Client: The target is a nuclear transport factor 2 family protein from Hyphomicrobiales.

Target sequence: MMPDRKRVESLVQHTVEGRLIEALETFYHEDVVMQENNLPPRIGLAASIERQKMAKAAAMEIHEIKAASVLIDGDRAAIEWHAEWTLPNGTRVRIEEVALQTWKGDRIIHERFFYDMSPLIGAGIEPQ

Starting minibinder: MEPFLNLMIRILLSIALKEYKENGEAKITTKNNVEIRIVRKDGIIYLYIGGKRYELKEMLKFFNMKLKQ

Predicted starting complex, target first:
């Protein structure tokens, strides 16, 4: 069953408004699988909510969250996200990504994100 | 949107780890007075965000990262 365009647009509106935890609770299956680039997939909505809570506690300043493109075909949706924020040390960061979603009913069961990875390597941590 | 959050946390951890490596500890206070700290205690490196404590190794794993070396 493919998602209603209005449902996808509601997800977009929640996200643009910064209601990220609510968006996770409303539009995602409990067993959602998420994968960024080629990193090992992560399973489970509860972990995603915990990551959002940690980001919220870090008190980063979000300047923009925008859906530049929203494409829907069958049970798949692709959203081009643009976001910009300021880190606690004053560094300003801008990221653009494509989120490719598989919907099951009115909730997302799989989402993969494609984006140009920033240079995190060299600060004492590396991808695993 | 999850990668933006992951990336923000990873960048923040990288900054804090650099300070930790230089000073033996790290402390970043946000404009909302949230404290982000890295300290070593009993051989374990801990990260505090707003008073909540995490073991750094486990947090890095949570974000698909590990310490170099």
């Amino acid at each position: 069953m493919m998602p209603d365009r209005k449902r996808v647009e509601s997800l977009v509106q929640h996200t643009v408004e910064g209601r990220l935890i609510e968006a996770l609770e409303t539009f995602y299956h409990e067993d959602v699988v998420m994968q960024e680039n080629n990193l090992p997939p992560r399973i489970g909505l509860a972990a995603s909510i915990e990551r959002q809570k940690m980001a919220k506690a870090a008190a980063m300043e979000i300047h923009e969250i925008k859906a530049a493109s929203v494409l829907i075909d069958g049970d798949r949706a692709a959203i081009e996200w643009h976001a910009e924020w300021t880190l606690p040390n004053g560094t300003r960061v801008r990221i653009e990504e494509v989120a490719l979603q598989t919907w099951k009913g009115d909730r997302i069961i799989h989402e993969r994100f494609f984006y140009d990875m920033s240079p995190l390597i060299g600060a004492g941590i590396e991808p695993q | 949107m999850e990668p933006f959050l992951n990336l923000m946390i990873r960048i923040l951890l990288s900054i804090a780890l650099k300070e930790y490596k230089e000073n033996g500890e790290a402390k970043i206070t946000t404009k909302n007075n949230v404290e982000i700290r890295i300290v070593r205690k009993d051989g374990i490196i801990y990260l505090y965000i707003g008073g909540k404590r995490y073991e750094l190794k486990e947090m890095l794993k949570f974000f698909n990262m590990k310490l170099k070396q």

Consultant: Every structure and binding outcome here is computed, and none is measured.

Client: Does the binder gain or lose predicted affinity with R10->N + K66->M + L67->V?

Consultant: It loses predicted affinity, so the start remains the best design so far. The candidate has no reliable pose, leaving its new contacts unknown. Binder R10 and K66 form salt bridges with target E36 and E126, which neutral replacements cannot keep, while L67 only grazes the target. Lost charge pairing is a plausible cause.

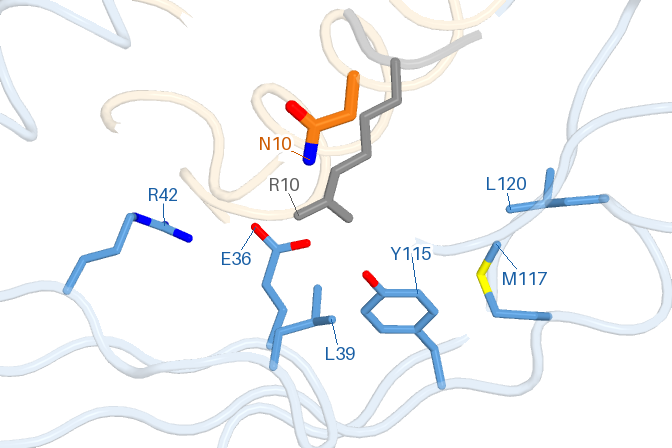
R10->N is shown near target E36, R42 and Y115, with the old side chain gray, the new one orange and target residues blue. These views use one predicted model apiece and draw its polar contacts as dashes; the text counts only contacts that most of the models share.

Client: Is F4->H + I9->Q + F62->M predicted to strengthen or weaken binding?

Consultant: It is predicted to weaken it, again without a trustworthy pose. Originally, binder F4 rests against target A83 and W85, I9 against target A55 and M60, and F62 along the target helix from A47 to M54. More polar side chains at 4 and 9 may suit those greasy patches poorly, but no substitution is isolated.

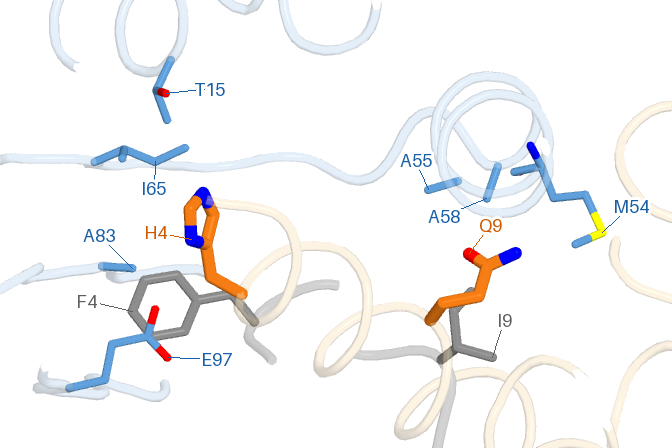
F4->H and I9->Q are shown with target M54, A55, I65 and A83.

Client: Will the modelled target be bound less tightly after P3->A + L5->M + K31->S?

Consultant: No, more tightly in the prediction, and this becomes the best design so far. Binder A3 keeps proline's contacts with target E36 and F113 but drops E97 and Y115. Binder M5 retains target L20, Q52 and A55 and adds I62, while S31 gives up a salt bridge to target E61. Methionine's longer reach may help, though the credit belongs to the set.

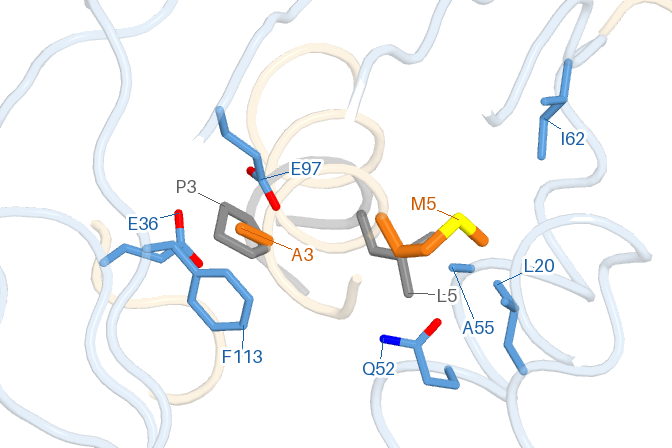
L5->M and P3->A are shown with target L20, E36, I62 and F113.

Client: Is predicted binding lost with E2->R + F4->Y + Y54->F?

Consultant: Yes, predicted binding declines. Binder E2 forms salt bridges with target R42 and R51; arginine loses them and lies against target L24 and F113 instead. Binder Y4 loses target W81, and F54 still touches target M54. Reversing the charge beside the target's arginines is the likeliest culprit.

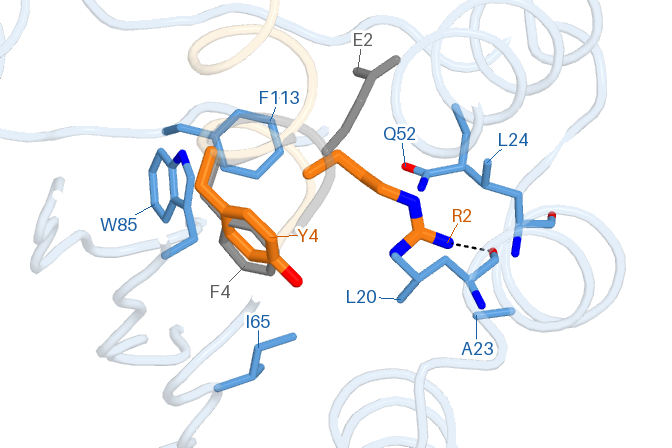
E2->R and F4->Y are shown with target L24, I65, W85 and F113.

Client: Tell me whether I11->V + N32->K + N64->G gains or loses computed affinity.

Consultant: Neither; computed affinity is about the same, so we leave these out. The shorter binder V11 keeps target L87 and I125 but loses A123. Binder K32 still touches target A59, and G64 drops a hydrogen bond to target R42. The lost contacts appear dispensable in this combination.

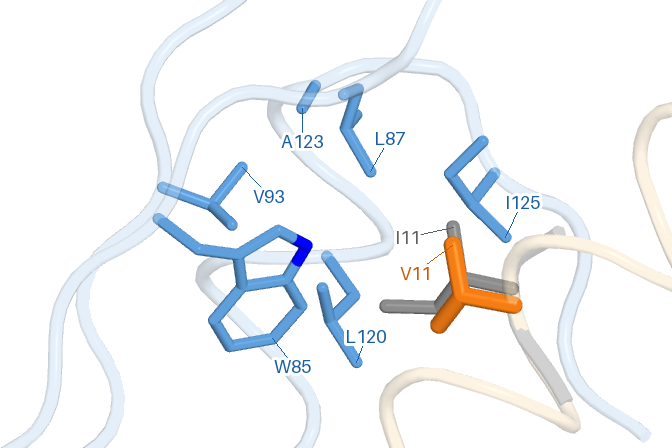
I11->V is shown with target L87, A123 and I125.

Client: Should R10->W strengthen or weaken predicted binding?

Consultant: It is predicted to weaken it. Binder R10 has a salt bridge with target E36 and a hydrogen bond to target Y115. Tryptophan trades these for contact with target E36, M117 and L120. As the only substitution, it suggests that polar pairing is worth more here than hydrophobic bulk, despite the nearby positive charge of target R42.

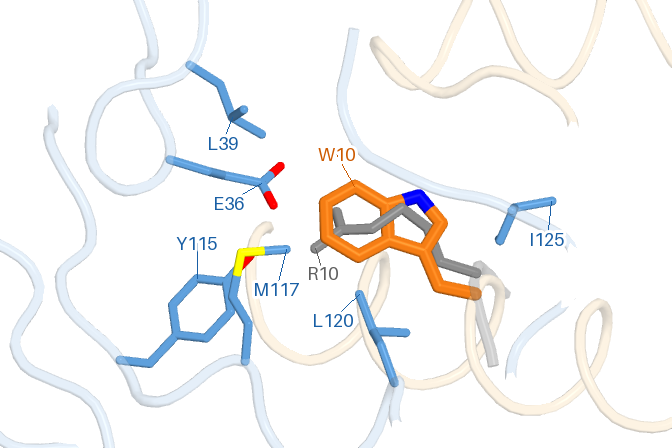
R10->W is shown with target E36, Y115, M117 and L120.

Client: Do you expect a looser hold on the target after L12->F + F62->M + F63->Y?

Consultant: No, the predicted hold is about equally tight, and the best design so far stands. Binder F12 leaves target M60 for L87 and N89, keeping P88. Binder M62 retains only target R51, while Y63 adds a hydrogen bond to that residue's backbone. Gains may offset losses.

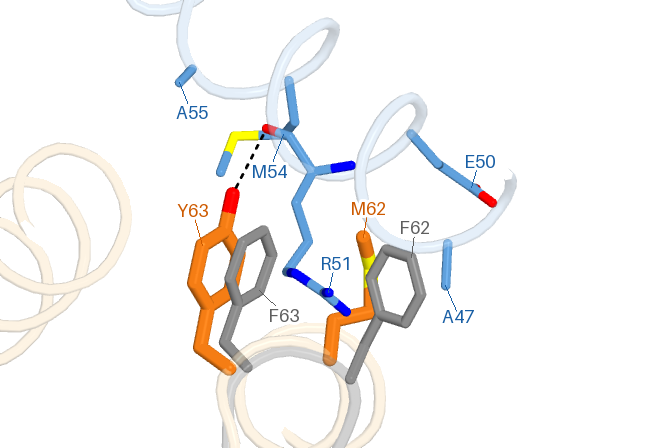
F62->M and F63->Y are shown with target A47, E50, R51 and M54.

Client: Does the model lose binding with R10->F + T30->Y + F63->A?

Consultant: Yes, modelled binding declines sharply, and no dependable pose emerges. Binder F10 cannot form arginine's salt bridge to target E36, and A63 lacks the ring that lies against target R51 and M54. Binder T30 only brushes target A58, A59 and P88, where tyrosine might be crowded. Each could contribute.

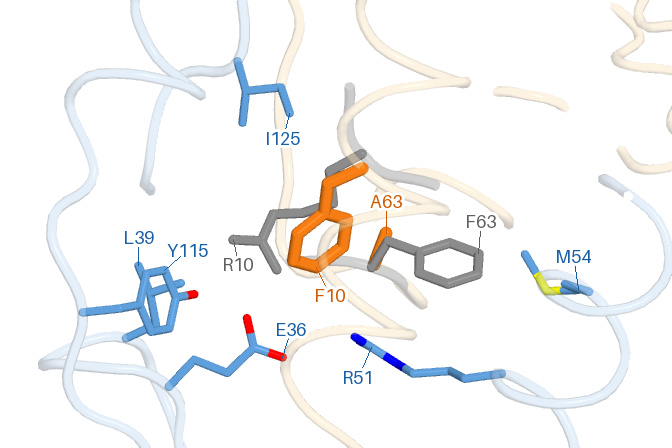
R10->F and F63->A are shown with target E36, R51, M54 and Y115.

Client: Does F4->I gain or lose predicted affinity?

Consultant: It gains predicted affinity and is carried forward. Binder F4 touches target I65, W81, A83 and W85; isoleucine keeps A83 and turns to I95 and E97. Binder M1 now settles against target I65 and W81, and its backbone hydrogen-bonds to target E97. I infer that a compact, branched side chain lets both residues fit the target's sheet better than a ring does.

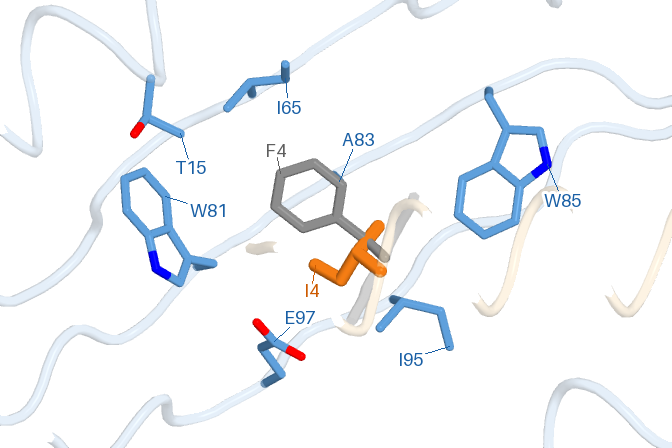
F4->I is shown with target W81, A83, I95 and E97.

Client: Is A3->T + L7->W + K68->Y predicted to strengthen or weaken binding?

Consultant: It is predicted to weaken it greatly. Binder T3 adds target Y115, and Y68 loses a faint contact with target E126. Binder W7 keeps leucine's partners, target I95, Y115 and L120, and adds W85, M117 and I125. However, the hydrogen bonds from binder M1 to target E97 and binder R10 to target Y115 disappear. Extra bulk may unseat the helix, even while touching more surface.

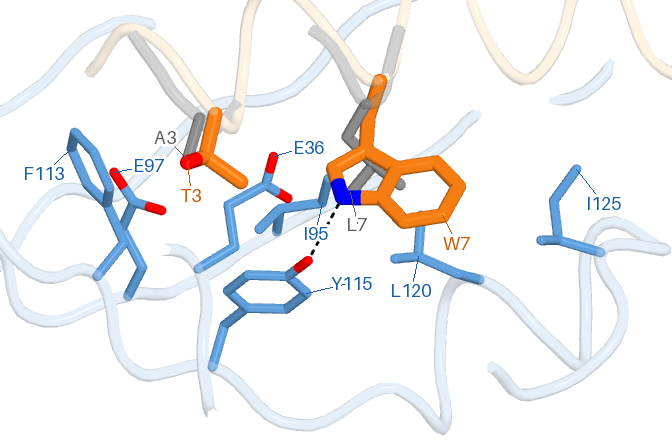
L7->W and A3->T are shown with target E36, I95, Y115 and L120.

Client: Will predicted binding be less tight after K18->R?

Consultant: No, it is predicted to be about equally tight, so K18 stays for now. Binder K18 has no lasting target contact, whereas arginine hydrogen-bonds to the backbone of target G124. Such a peripheral bond probably gains little over bonding to water.

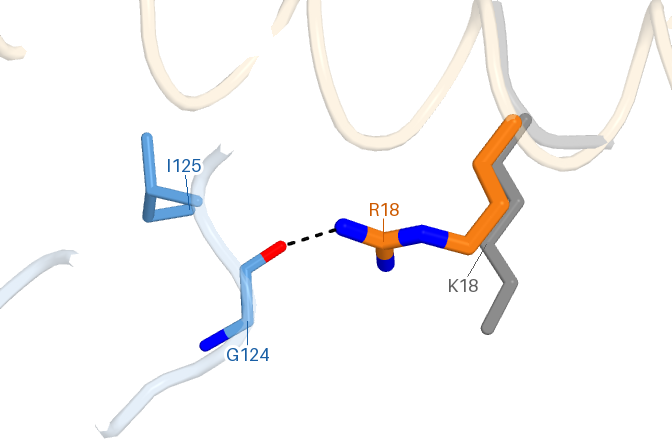
K18->R is shown with target G124 and I125.

Client: Is computed binding lost with M1->A + F62->I + F63->L?

Consultant: Yes, computed binding declines steeply. Binder A1 keeps target W81 but loses T15, I65 and the backbone hydrogen bond to E97. Binder I62 keeps target R51 but loses A47, E50 and M54, while L63 retains its partners. Smaller side chains probably leave both patches underfilled, though their shares cannot be separated.

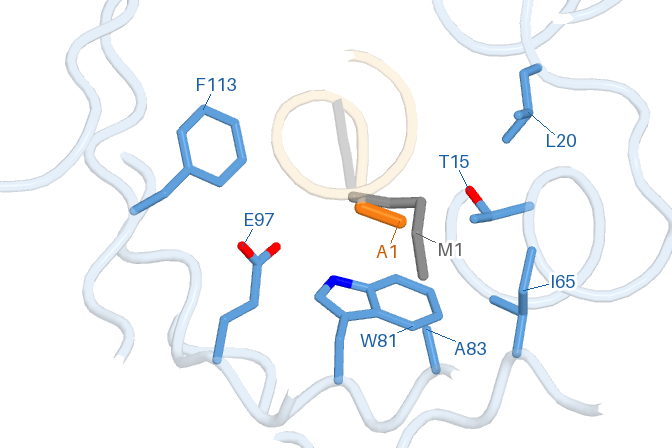
M1->A is shown with target T15, I65, W81 and E97.

Client: Tell me whether N32->K alone gains or loses modelled affinity.

Consultant: Neither; modelled affinity is essentially unchanged, and N32 stays. Lysine loses the hydrogen bond from binder N32 to the backbone of target A59 but still touches that residue. This loop-to-loop bond seems to matter little.

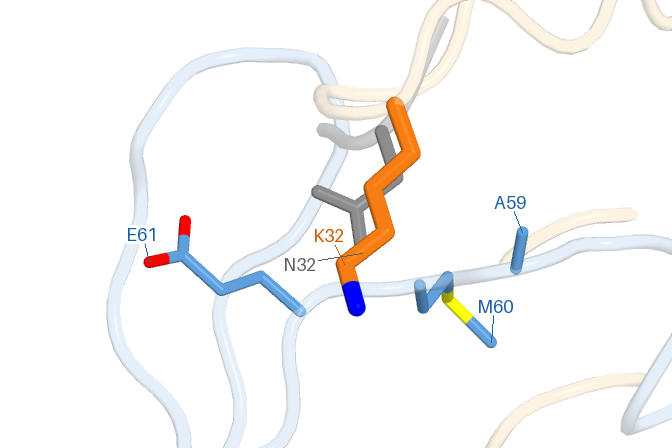
N32->K is shown with target A59, M60 and E61.

Client: Would I9->M + K18->R + I49->L strengthen or weaken predicted binding?

Consultant: It is predicted to strengthen it, giving a new best design so far. Binder M9 keeps target A55 and adds M54, L49 shifts from target A57 to A58, and R18 makes no stable contact. Since K18->R alone changed little, better hydrophobic fit along this target helix is the likelier explanation, though neither other substitution is isolated.

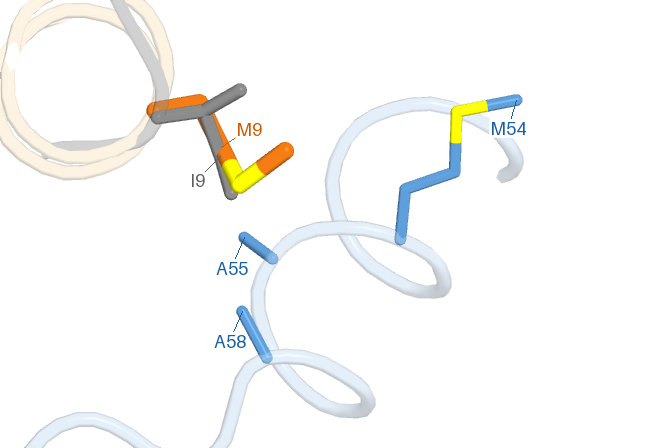
I9->M is shown with target M54, A55 and A58.

Client: On that background, is the target expected to be bound less tightly after N32->K?

Consultant: No, about equally tightly by prediction, so it is not adopted. As before, binder K32 stays against target A59 without asparagine's hydrogen bond, which supports reading this position as tolerant.

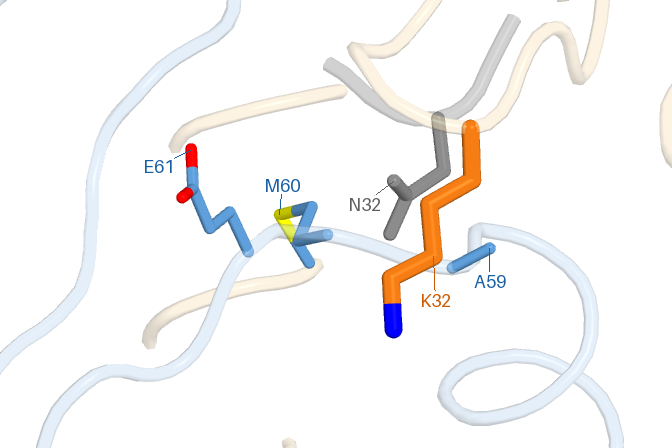
N32->K is shown beside target A59, M60 and E61.

Client: Is predicted binding lost with M8->L + I28->F + F62->L?

Consultant: Yes, predicted binding declines a great deal. Binder L8 keeps target M60 and W85 but exchanges I62 for L87 and I95. Binder F28 loses target P88 and merely skims N89, while L62 loses target A47 and the backbone hydrogen bond to R51. Several poorer fits may add up.

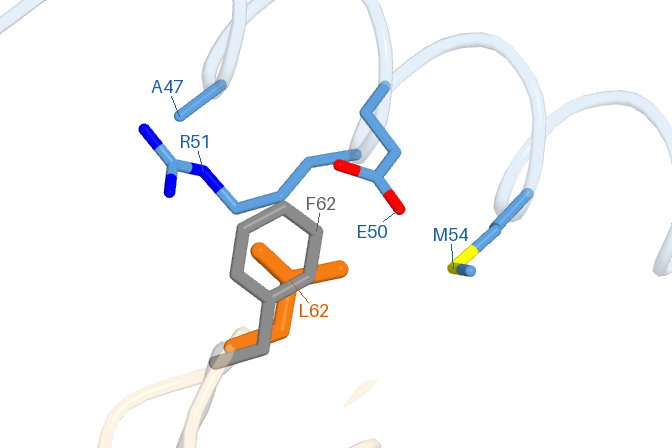
F62->L is shown with target A47, E50, R51 and M54.

Client: Does L12->I + E19->Q + F62->L gain or lose computed affinity?

Consultant: It loses computed affinity. Binder I12 keeps target M60 and P88, and position 19 has no persistent contact either way. Binder L62 again falls short of target A47, and binder E2 loses its salt bridge to target R42. The missing ring may matter, but methionine at 62 was tolerated alongside F12 and Y63, so the cause is uncertain.

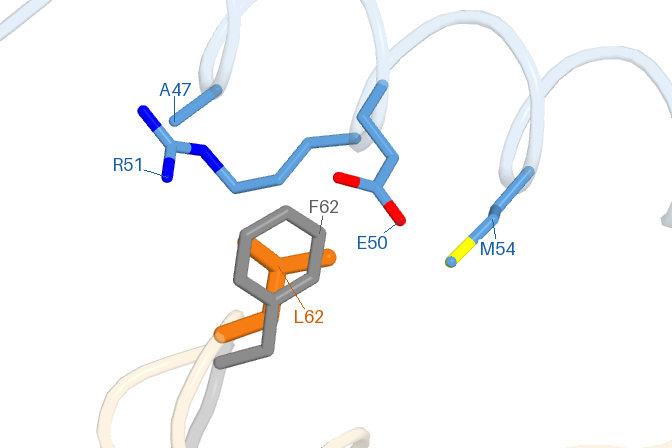
F62->L is shown beside target A47, E50, R51 and M54.

Client: Is M8->L alone predicted to strengthen or weaken binding?

Consultant: It is predicted to weaken it. Binder M8 spans target M60, I62 and W85, and leucine loses I62. Binder M1 also loses target A83. Both side chains are hydrophobic, so methionine's length and flexibility probably make the difference.

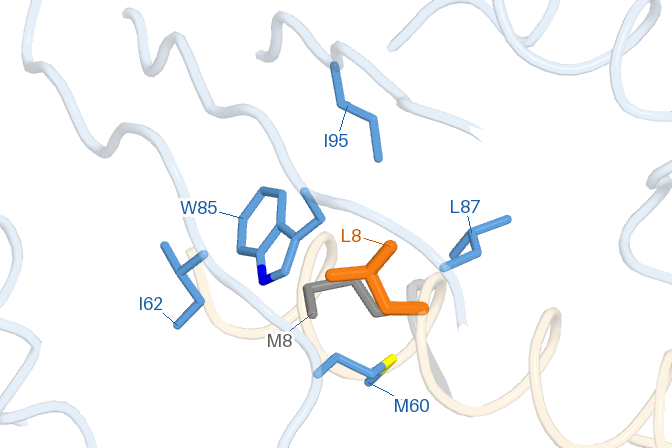
M8->L is shown with target M60, I62 and W85.

Client: Which design is best overall?

Consultant: The one carrying P3->A + F4->I + L5->M + I9->M + K18->R + K31->S + I49->L. Its predicted binding is far better than the start's, and its interface is modelled with confidence.

Final sequence: MEAIMNLMMRILLSIALREYKENGEAKITTSNNVEIRIVRKDGIIYLYLGGKRYELKEMLKFFNMKLKQ

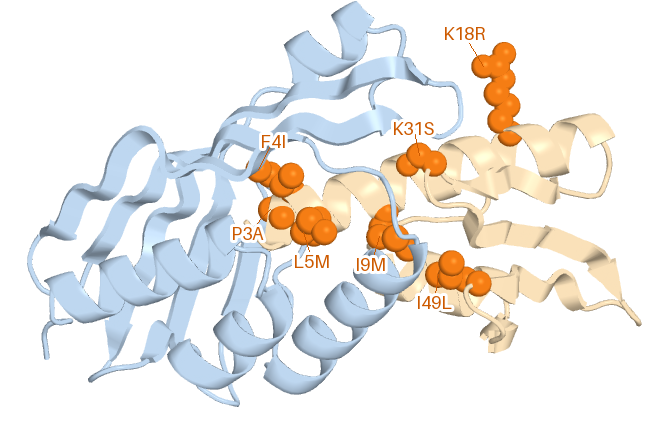
The final complex is shown with the target pale blue, the binder pale orange and side chains that differ from the start as orange spheres.

Client: What does this target want from a binder?

Consultant: The predictions favor an interface carried by the binder's N-terminus and first helix, with closely fitted hydrophobic side chains. Single substitutions give the firmest evidence: isoleucine over phenylalanine at 4, by target A83 and I95; methionine over leucine at 8, reaching target I62; and arginine over tryptophan at 10, pairing with target E36.

Grouped substitutions more tentatively support methionines at binder positions 1, 5 and 9, alanine at 3, leucine at 7, and glutamate at 2 facing target R42 and R51. On the binder's second helix, aromatic rings at 62 and 63 appear to suit target R51 and M54. Binder positions 18 and 32 tolerate the changes tried.

The predictions argue against removing the charge at 10 or reversing it at 2, shortening the methionines at 1 and 8, and adding bulky rings to the first helix at 7 or 10 merely to touch more of the target.